Target, damage-inducible protein DinB: MLKLFQYNWQVRDEWFTLCEDMPDEELLKKRVGGFGSILHTLFHIVDVEYMWILGLRGEPVPEEPLFEEYASLQKVKNLSAQYHEKVKPFVTSWTNEMDSRKLSETDFNEEPISSRDAPIRRRVIECTHGEIIRHVIVHEIHHIGQLSIWAREIGKEPVSANLRGRGLFDN

Starting binder, a 115-residue nanobody (VHH): QLQLVESGGGLVQAGGSMRLSCAASRNIEDYLVGWHRQAPGKQRELVAKILFGSTDYADSVKGRFTISRDNTKNTVYLQMNSLKVEDTAVYYCAAKFGPNQRIYWGQGTQVTVSS

Folding the sequences together gives this model.
Amino acid sequence: MLKLFQYNWQVRDEWFTLCEDMPDEELLKKRVGGFGSILHTLFHIVDVEYMWILGLRGEPVPEEPLFEEYASLQKVKNLSAQYHEKVKPFVTSWTNEMDSRKLSETDFNEEPISSRDAPIRRRVIECTHGEIIRHVIVHEIHHIGQLSIWAREIGKEPVSANLRGRGLFDN
Amino acid sequence: QLQLVESGGGLVQAGGSMRLSCAASRNIEDYLVGWHRQAPGKQRELVAKILFGSTDYADSVKGRFTISRDNTKNTVYLQMNSLKVEDTAVYYCAAKFGPNQRIYWGQGTQVTVSS
Repeated sequence: MLKLFQYNWQVRDEWFTLCEDMPDEELLKKRVGGFGSILHTLFHIVDVEYMWILGLRGEPVPEEPLFEEYASLQKVKNLSAQYHEKVKPFVTSWTNEMDSRKLSETDFNEEPISSRDAPIRRRVIECTHGEIIRHVIVHEIHHIGQLSIWAREIGKEPVSANLRGRGLFDN
Repeated sequence: QLQLVESGGGLVQAGGSMRLSCAASRNIEDYLVGWHRQAPGKQRELVAKILFGSTDYADSVKGRFTISRDNTKNTVYLQMNSLKVEDTAVYYCAAKFGPNQRIYWGQGTQVTVSS
């Protein structure tokens, strides 16, 4: 599990580097698919990873940033680095026992009529924490695939999707 | 901040159908989204919820109501069929990201089912 996050972080950094060679107008240009632009898609990747990791940590999720306030490559890179300070330690400390943890039994518990009839039983739509943390991995890979298409459309060689040869398994 | 706007309510005869929409100001693909309702003099109750591909319903609406989403439009729907007078309520859309997280609420849309 950790190795796939490390793959995503390497690939993301390489995409940030490739984007430094693109005009701002290409980064923001509206395109079909993903989140509509290269930069907005990178912002979405960064935001979703952080939101899920905070949710798994049990921490209050802050007010979500507006893309319009982060509509430059440097701002998205800075946000990614800032969020990584919490993401990396949590992912690094993950244990197999954490995989079976479930989300809250009560999803919208703003009006408890009575606890005896409440959805306390088993009435959550839920997945495990193990499913969620892996969803974060595959969610980024899915969106990165769209960036490869757009990079080719503007004449850039995409970042390699190859996991092999990245040095993640050389120990 | 996430904003939710409900629409599609109105007057409908018993046995009829109606579709409510909850338009979000940004992507809510990863949010738990729920439709709630509050009848006059009653407590607000969860009617349907969706998280990823999983859905769940209150027993009183199972088989009649369907929650769905269109992530390309940042919108969650509630299709209501075989409507009963008892379904008359203000319907609210709510979203939250995970356990112990802030709940975002829409303003509500009135559904009135006449006999």

The site on DinB combined helices and loops. The helices presented nonpolar residues such as Val48, Met51, Trp52 and Ile132, alongside His44, His135 and His139. The loops included Phe35 and the stretches Gly58–Leu66, Leu103–Glu110 and Arg123–Cys127.

All structures and binding outcomes were computed predictions, not experimental measurements. Each trial edited the best nanobody so far, called the reference. Numbering is sequential along each chain and follows no antibody scheme. The starting design had no reliably modelled placement on DinB.

In trial 1, p.Asn27Asp in CDR1 and p.Thr55Arg in CDR2, when placed in the reference, left predicted binding where it was. Adding a negative charge to one loop and a positive charge to the other produced no dependable pose, so no contacts could be assigned.

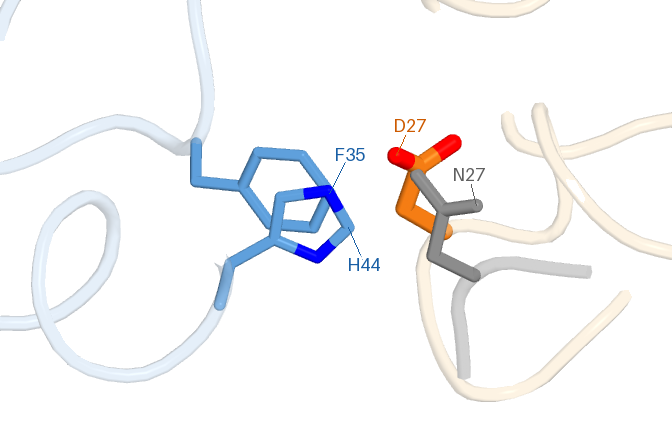
The p.Asn27Asp edit, with the old side chain in gray, the new one in orange, and target Phe35 and His44 in blue. These views use one predicted model apiece and draw its polar contacts as dashes; the text goes by what most predictions agree on, which may be fewer bonds.

In trial 2, p.Asp30Pro in CDR1 and p.Ala94Gly in CDR3 were predicted to come out level with the reference. Proline restricts a backbone and glycine loosens it, but the nanobody's placement remained uncertain.

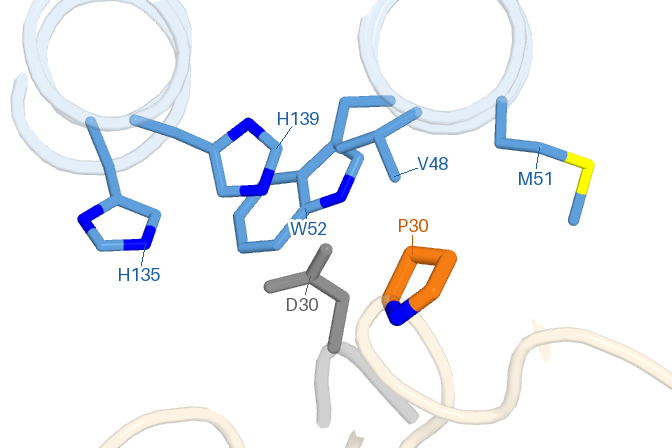
The p.Asp30Pro edit with target Val48, Met51, Trp52, His135 and His139.

In trial 3, the computed effect of p.Glu29Asp and p.Asp30Asn on binding was null. These CDR1 edits shortened one acidic side chain and neutralized its neighbor without settling the pose. The starting design remained the reference.

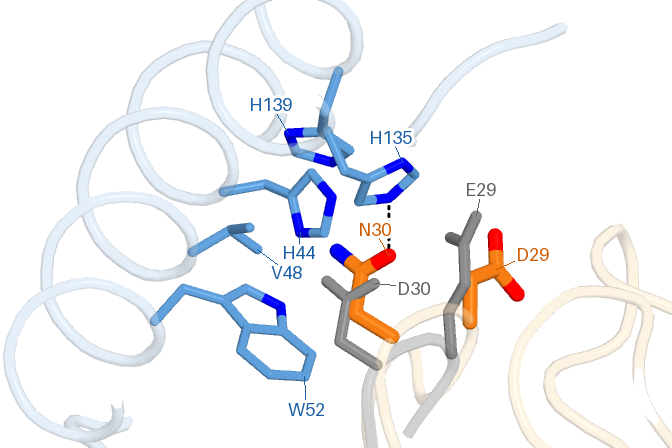
The p.Glu29Asp and p.Asp30Asn edits with target His44, Val48, Trp52, His135 and His139.

In trial 4, p.Val33Met in CDR1 and p.Gly98Trp in CDR3 shifted predicted binding favorably, and a well-defined pose emerged. The new Trp98 lay against target Trp52, Gly55, Leu103, Glu105 and Ile132, whereas Met33 only grazed target Phe108. A broad indole could cover this largely nonpolar patch as glycine could not, making Trp98 the likelier cause, although the edits were not tested separately. Both were carried forward.

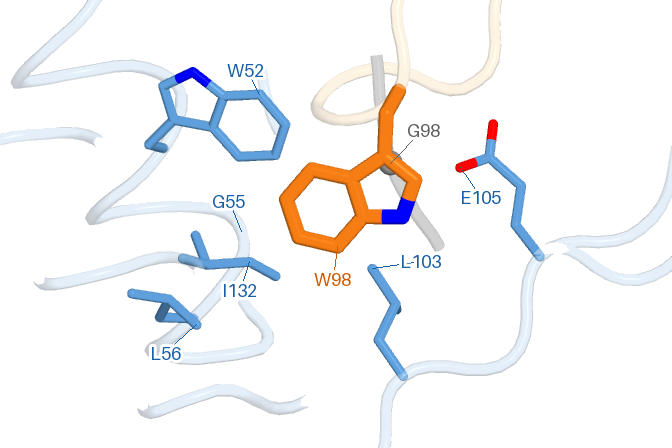
The p.Gly98Trp edit with target Trp52, Gly55, Leu56, Leu103, Glu105 and Ile132.

In trial 5, p.Met33Trp and p.Ala94Phe came out level with the reference in the prediction. Trp33 found no consistent partner, and Phe94 rested on target Phe108 as alanine had. The pose moved: binder Phe52 reached target His135, while binder Leu46 and Trp98 left target Phe108 and Glu105, respectively. The added bulk appeared only to exchange contacts, and neither edit was kept.

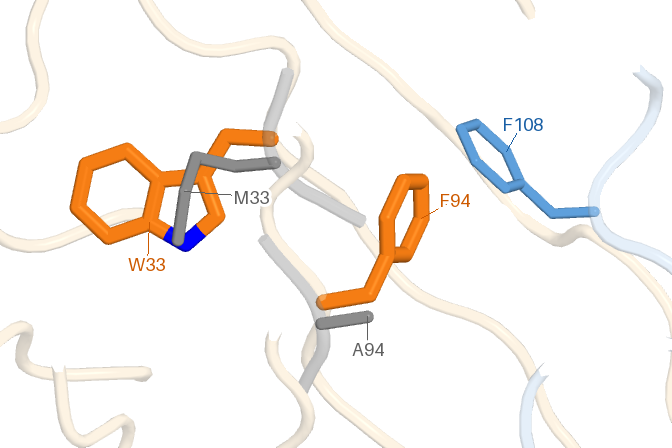
The p.Met33Trp and p.Ala94Phe edits with target Phe108.

In trial 6, p.Asp56Trp in CDR2 and p.Lys96Phe in CDR3 had no net effect on modelled binding. Neither side chain at binder position 56 engaged DinB steadily. Lys96 had packed on target Phe108 and hydrogen-bonded to the backbone of Thr106 and Asp107, whereas Phe96 lay along target Glu105, Thr106 and Phe108. This wider packing may have offset the lost bonds and the loss of Trp98's contact with target Glu105. The reference was unchanged.

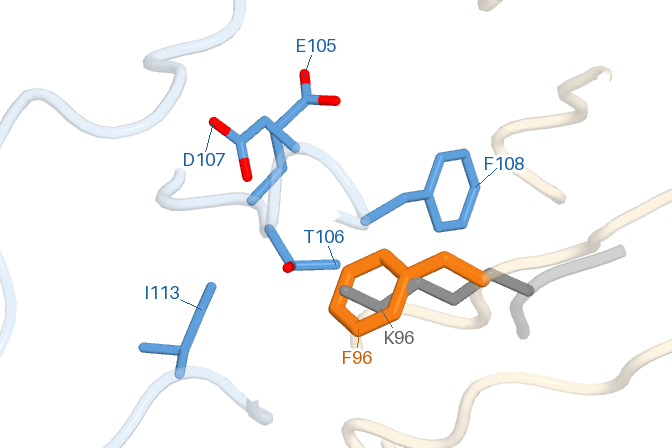
The p.Lys96Phe edit with target Glu105, Thr106, Asp107, Phe108 and Ile113.

In trial 7, the CDR3 edits p.Lys96Gln and p.Asn100His left predicted binding about where it was. Gln96 stayed against target Phe108 and bonded to its backbone, in place of lysine's bonds to the same loop. Asn100 had contacted target Val61 and bonded to the Pro62 backbone, but His100 only brushed target Val61 and Glu64. Binder Phe97 also left Glu64. The lost contacts seemed dispensable, and the edits were not retained.

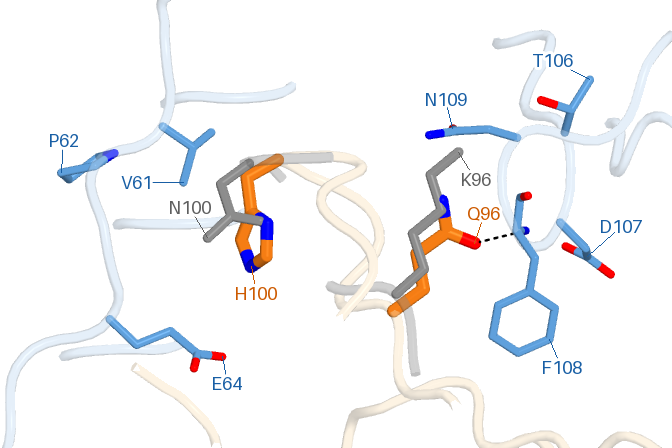
The p.Lys96Gln and p.Asn100His edits with target Val61, Pro62, Glu64 and Thr106–Asn109.

In trial 8, p.Ala95Val and p.Tyr104Asn in CDR3 were predicted to fall behind the reference, and the pose became unreliable. Ala95 had made only glancing contact with target Phe108, while Tyr104 had hydrogen-bonded to target Glu64. Asparagine may have been too short to keep that bond, or either edit may have disturbed the base of CDR3. Both were discarded.

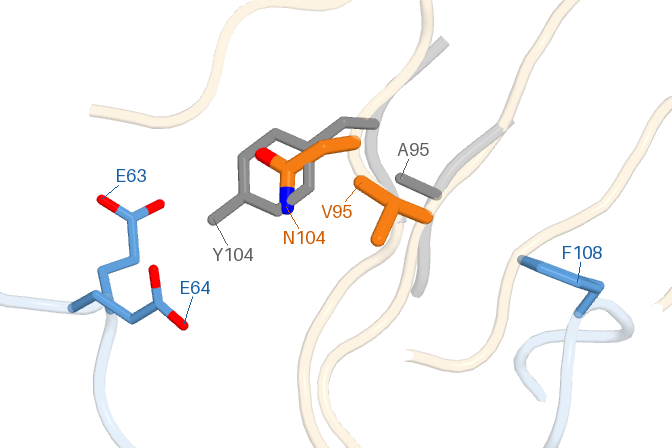
The p.Ala95Val and p.Tyr104Asn edits with target Glu63, Glu64 and Phe108.

In trial 9, the predicted effect of p.Lys96Arg and p.Phe97Asn in CDR3 was null. Arg96 kept the backbone bond to target Asp107 but not the contacts with Thr106 and Phe108. Asn97 replaced packing on target Met51 and Glu64 with a hydrogen bond to Glu64. As the pose shifted, binder Leu32, Lys49 and Trp98 reached target Thr106, Phe108 and Val48, respectively, perhaps balancing other losses, including those at target Phe35 and Gly55. Neither edit was kept.

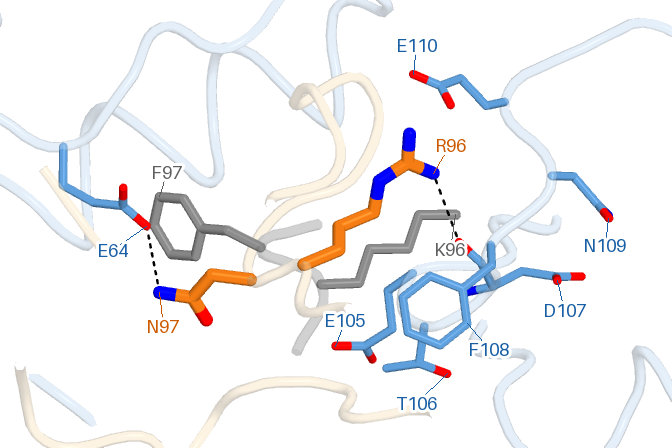
The p.Lys96Arg and p.Phe97Asn edits with target Glu64 and Glu105–Glu110.

In trial 10, p.Asn27Leu and p.Ala94Trp, when placed in the reference, did not appreciably shift modelled binding. The new side chains kept the old partners, target Phe35 and Phe108, respectively. Binder Glu29 gained a hydrogen bond to target His139, and binder Phe52 met target His135. Lys96 traded its backbone bonds for a salt bridge with target Glu105, and binder Leu46 left Phe108. These changes apparently cancelled, and the reference stood.

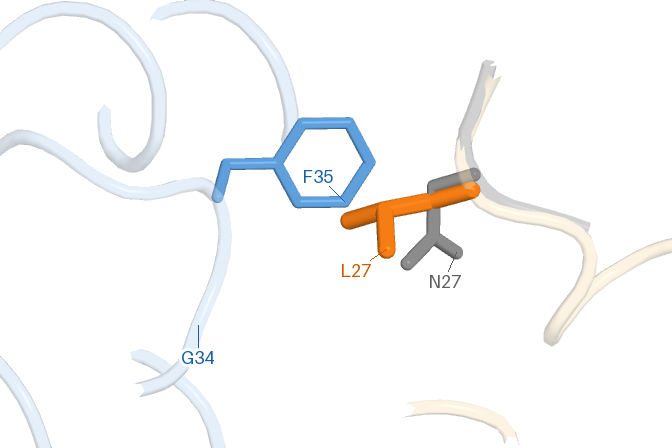
The p.Asn27Leu edit with target Gly34 and Phe35.

In trial 11, p.Asn27Leu and p.Lys96Ala were predicted to finish level with the reference. Leu27 again met target Phe35, and Ala96 touched target Thr106 and Phe108 without lysine's hydrogen bonds. Binder Lys49 replaced Leu46 against Phe108, while binder Leu51 and Phe97 reached target Val124 and Trp52, respectively. The lysine's bonds thus seemed replaceable by packing. The edits were not adopted.

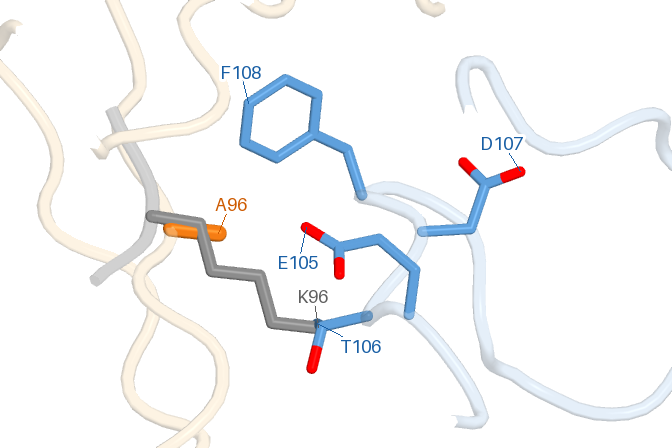
The p.Lys96Ala edit with target Glu105, Thr106, Asp107 and Phe108.

In trial 12, p.Asn27Phe in CDR1 and p.Ile103His in CDR3 had a null effect on computed binding. Phe27 extended beyond target Phe35 to His44 and His143, and binder His103 kept isoleucine's contact with target Phe108. Binder Phe97 lost target Glu64. The wider aromatic contact brought no evident benefit in this pairing, and the reference was retained.

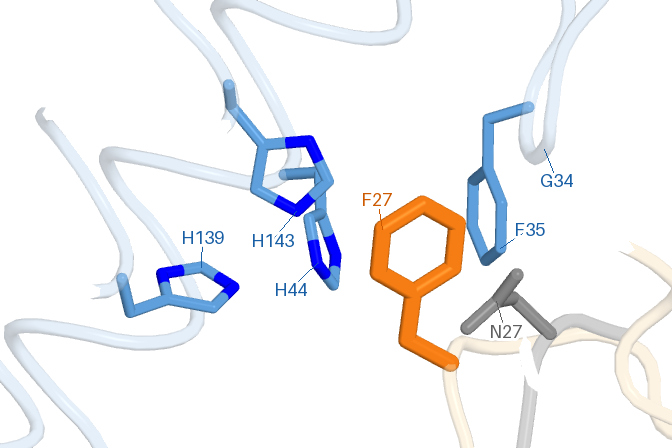
The p.Asn27Phe edit with target Gly34, Phe35, His44, His139 and His143.

In trial 13, p.Asp30Thr in CDR1 and p.Phe52Leu in CDR2 produced a large favorable shift in predicted binding. Asp30 had only skimmed target Val48 and His135, whereas Thr30 settled against target Met51 and Trp52. Binder Leu52 kept phenylalanine's contact with target Trp52 and added His135. In the altered pose, binder Glu29 met target Val48 and hydrogen-bonded to His139, and framework Thr72 replaced Asn27 against target Phe35. Binder Phe97 and Trp98 left target Glu64 and Glu105, respectively.

Uncharged threonine probably suited this nonpolar helical surface better than a carboxylate, and the smaller leucine may have allowed a closer fit. Neither could be credited alone. The His135 and His139 contacts were unlikely to be the whole explanation, since they had appeared in trial 10 without a gain. Both edits were carried forward.

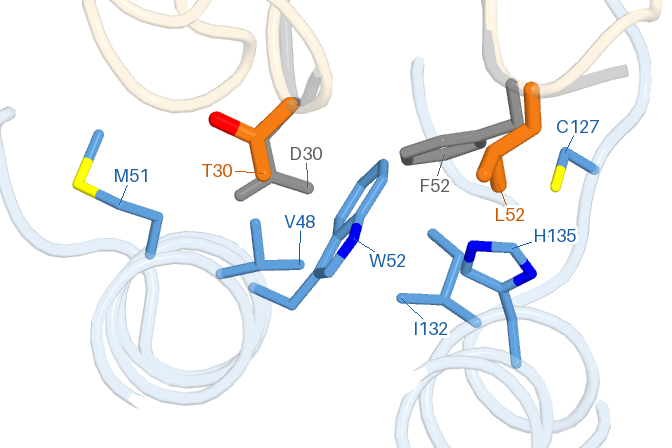
The p.Asp30Thr and p.Phe52Leu edits, with the old binder laid onto the new pose, beside target Val48, Met51, Trp52, Cys127, Ile132 and His135.

In trial 14, p.Leu52Phe and p.Trp98Gly were predicted to come out far behind the reference, with no trustworthy pose. Binder Leu52 had contacted target Trp52 and His135, and Trp98 had covered target Trp52, Gly55, Leu56, Leu103 and Ile132. Because earlier designs had held a pose with Phe52, removing the indole was the more plausible reason for losing it, though both reversions may have contributed to the decline. Both were rejected.

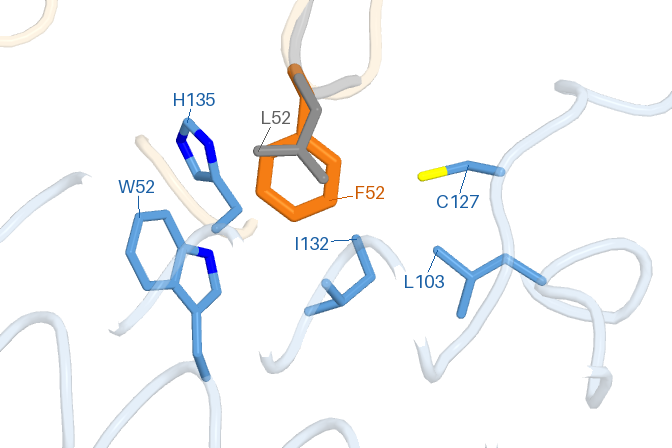
The p.Leu52Phe edit with target Trp52, Leu103, Cys127, Ile132 and His135.

In trial 15, the predicted effect of p.Ser54Leu in CDR2 and p.Arg102Lys in CDR3 was favorable. Ser54 had scarcely reached target Ile125, whereas binder Leu54 lay against both Ile125 and Cys127. Binder Lys49 also gained packing on target Arg123. Position 102 had no stable target contact before or after, so the nonpolar reach of leucine was the likelier explanation, although it was not isolated. Both edits entered the reference.

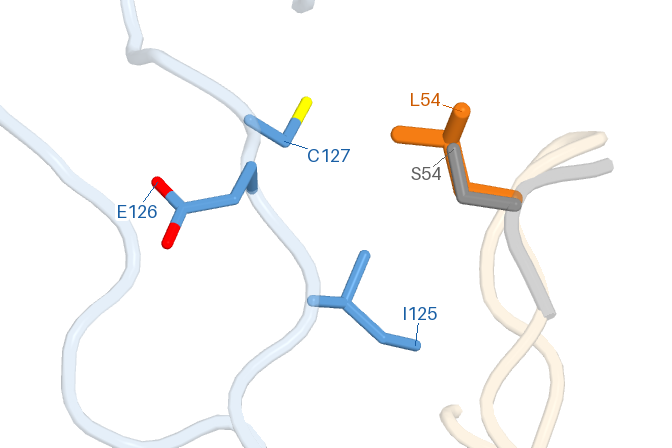
The p.Ser54Leu edit with target Ile125, Glu126 and Cys127.

In trial 16, p.Phe97Leu and p.Trp98Phe produced a large unfavorable shift in predicted binding. Leu97 retained target Met51 and Val61 but lost target Leu54 and Gly55. Phe98 retained target Gly55 and Leu103 but lost Trp52, Leu56 and Ile132. A new contact between binder Pro99 and target Gly58 did not compensate. Both replacements were hydrophobic, suggesting that size and shape mattered. Since position 97 had tolerated asparagine in an earlier reference, loss of the tryptophan was the stronger suspect. Neither edit was kept.

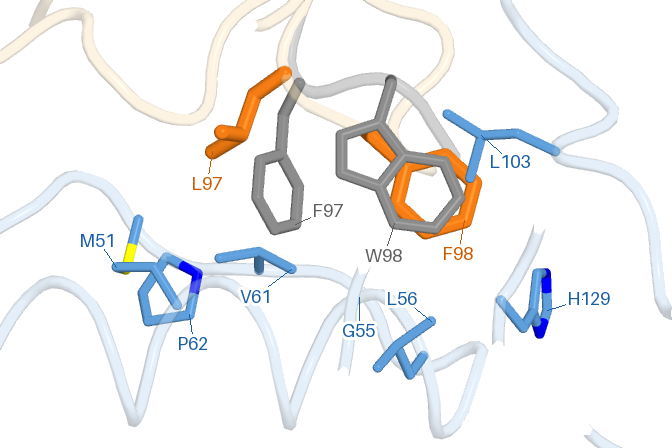
The p.Phe97Leu and p.Trp98Phe edits with target Met51, Gly55, Leu56, Val61, Pro62, Leu103 and His129.

In trial 17, p.Lys96Gln and p.Asn100Tyr came out level with the reference in the prediction. Gln96 stayed on target Phe108 and bonded to the backbone of Asn109 instead of Asp107. Asn100 had lightly touched target Glu59–Val61, whereas Tyr100 lay against target Ser104, Glu105 and Glu110–Pro112 and formed a backbone-to-backbone bond with Asn109. Binder Lys49 and Pro99 also gained contacts on that loop, but binder Glu29, Leu32 and Pro99 lost target Val48, Asp107 and Gly55, respectively. The gains and losses seemed to balance, and the edits were not retained.

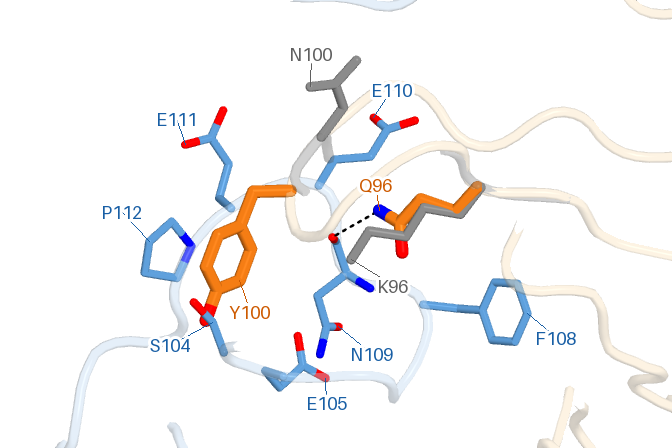
The p.Lys96Gln and p.Asn100Tyr edits, with the old binder laid onto the new pose, beside target Ser104, Glu105 and Phe108–Pro112.

The best design overall came from trial 15 and carried p.Asp30Thr, p.Val33Met, p.Phe52Leu, p.Ser54Leu, p.Gly98Trp and p.Arg102Lys. It had a confidently modelled interface and was predicted to bind far better than the starting design.

Final nanobody: QLQLVESGGGLVQAGGSMRLSCAASRNIETYLMGWHRQAPGKQRELVAKILLGLTDYADSVKGRFTISRDNTKNTVYLQMNSLKVEDTAVYYCAAKFWPNQKIYWGQGTQVTVSS

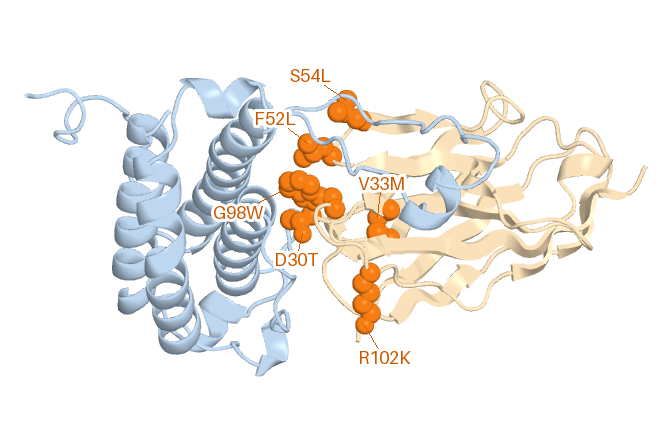
The whole final complex, with DinB in pale blue, the nanobody in pale orange, and side chains that differ from the start as orange spheres.

The predictions favored a binder that covered DinB's nonpolar surfaces with side chains of suitable size, although paired edits left each position's share an inference. The strongest case was for tryptophan at binder position 98, spanning target Trp52, Gly55, Leu56, Leu103 and Ile132, with Phe97 beside it on target Met51 and Val61. Also favored were a small, uncharged threonine at 30 against target Met51 and Trp52, leucine at 52 against target Trp52 and His135, and leucine at 54 against target Ile125 and Cys127. Around this core, binder Leu32, His36, Leu46, Ala94, Lys96 and Ile103 surrounded target Phe108. Binder Glu29 hydrogen-bonded to target His44 and His139, and binder Asp56 and Asp59 formed salt bridges with target Arg123.

Binder position 96 accepted varied side chains, and extra bulk at 27, 94 or 100 brought no predicted gain in the combinations tried, even where it added contacts. The predictions argued against shrinking the aromatic pair at 97 and 98, against returning 52 and 98 to phenylalanine and glycine, and against combining valine at 95 with asparagine at 104 at the base of CDR3.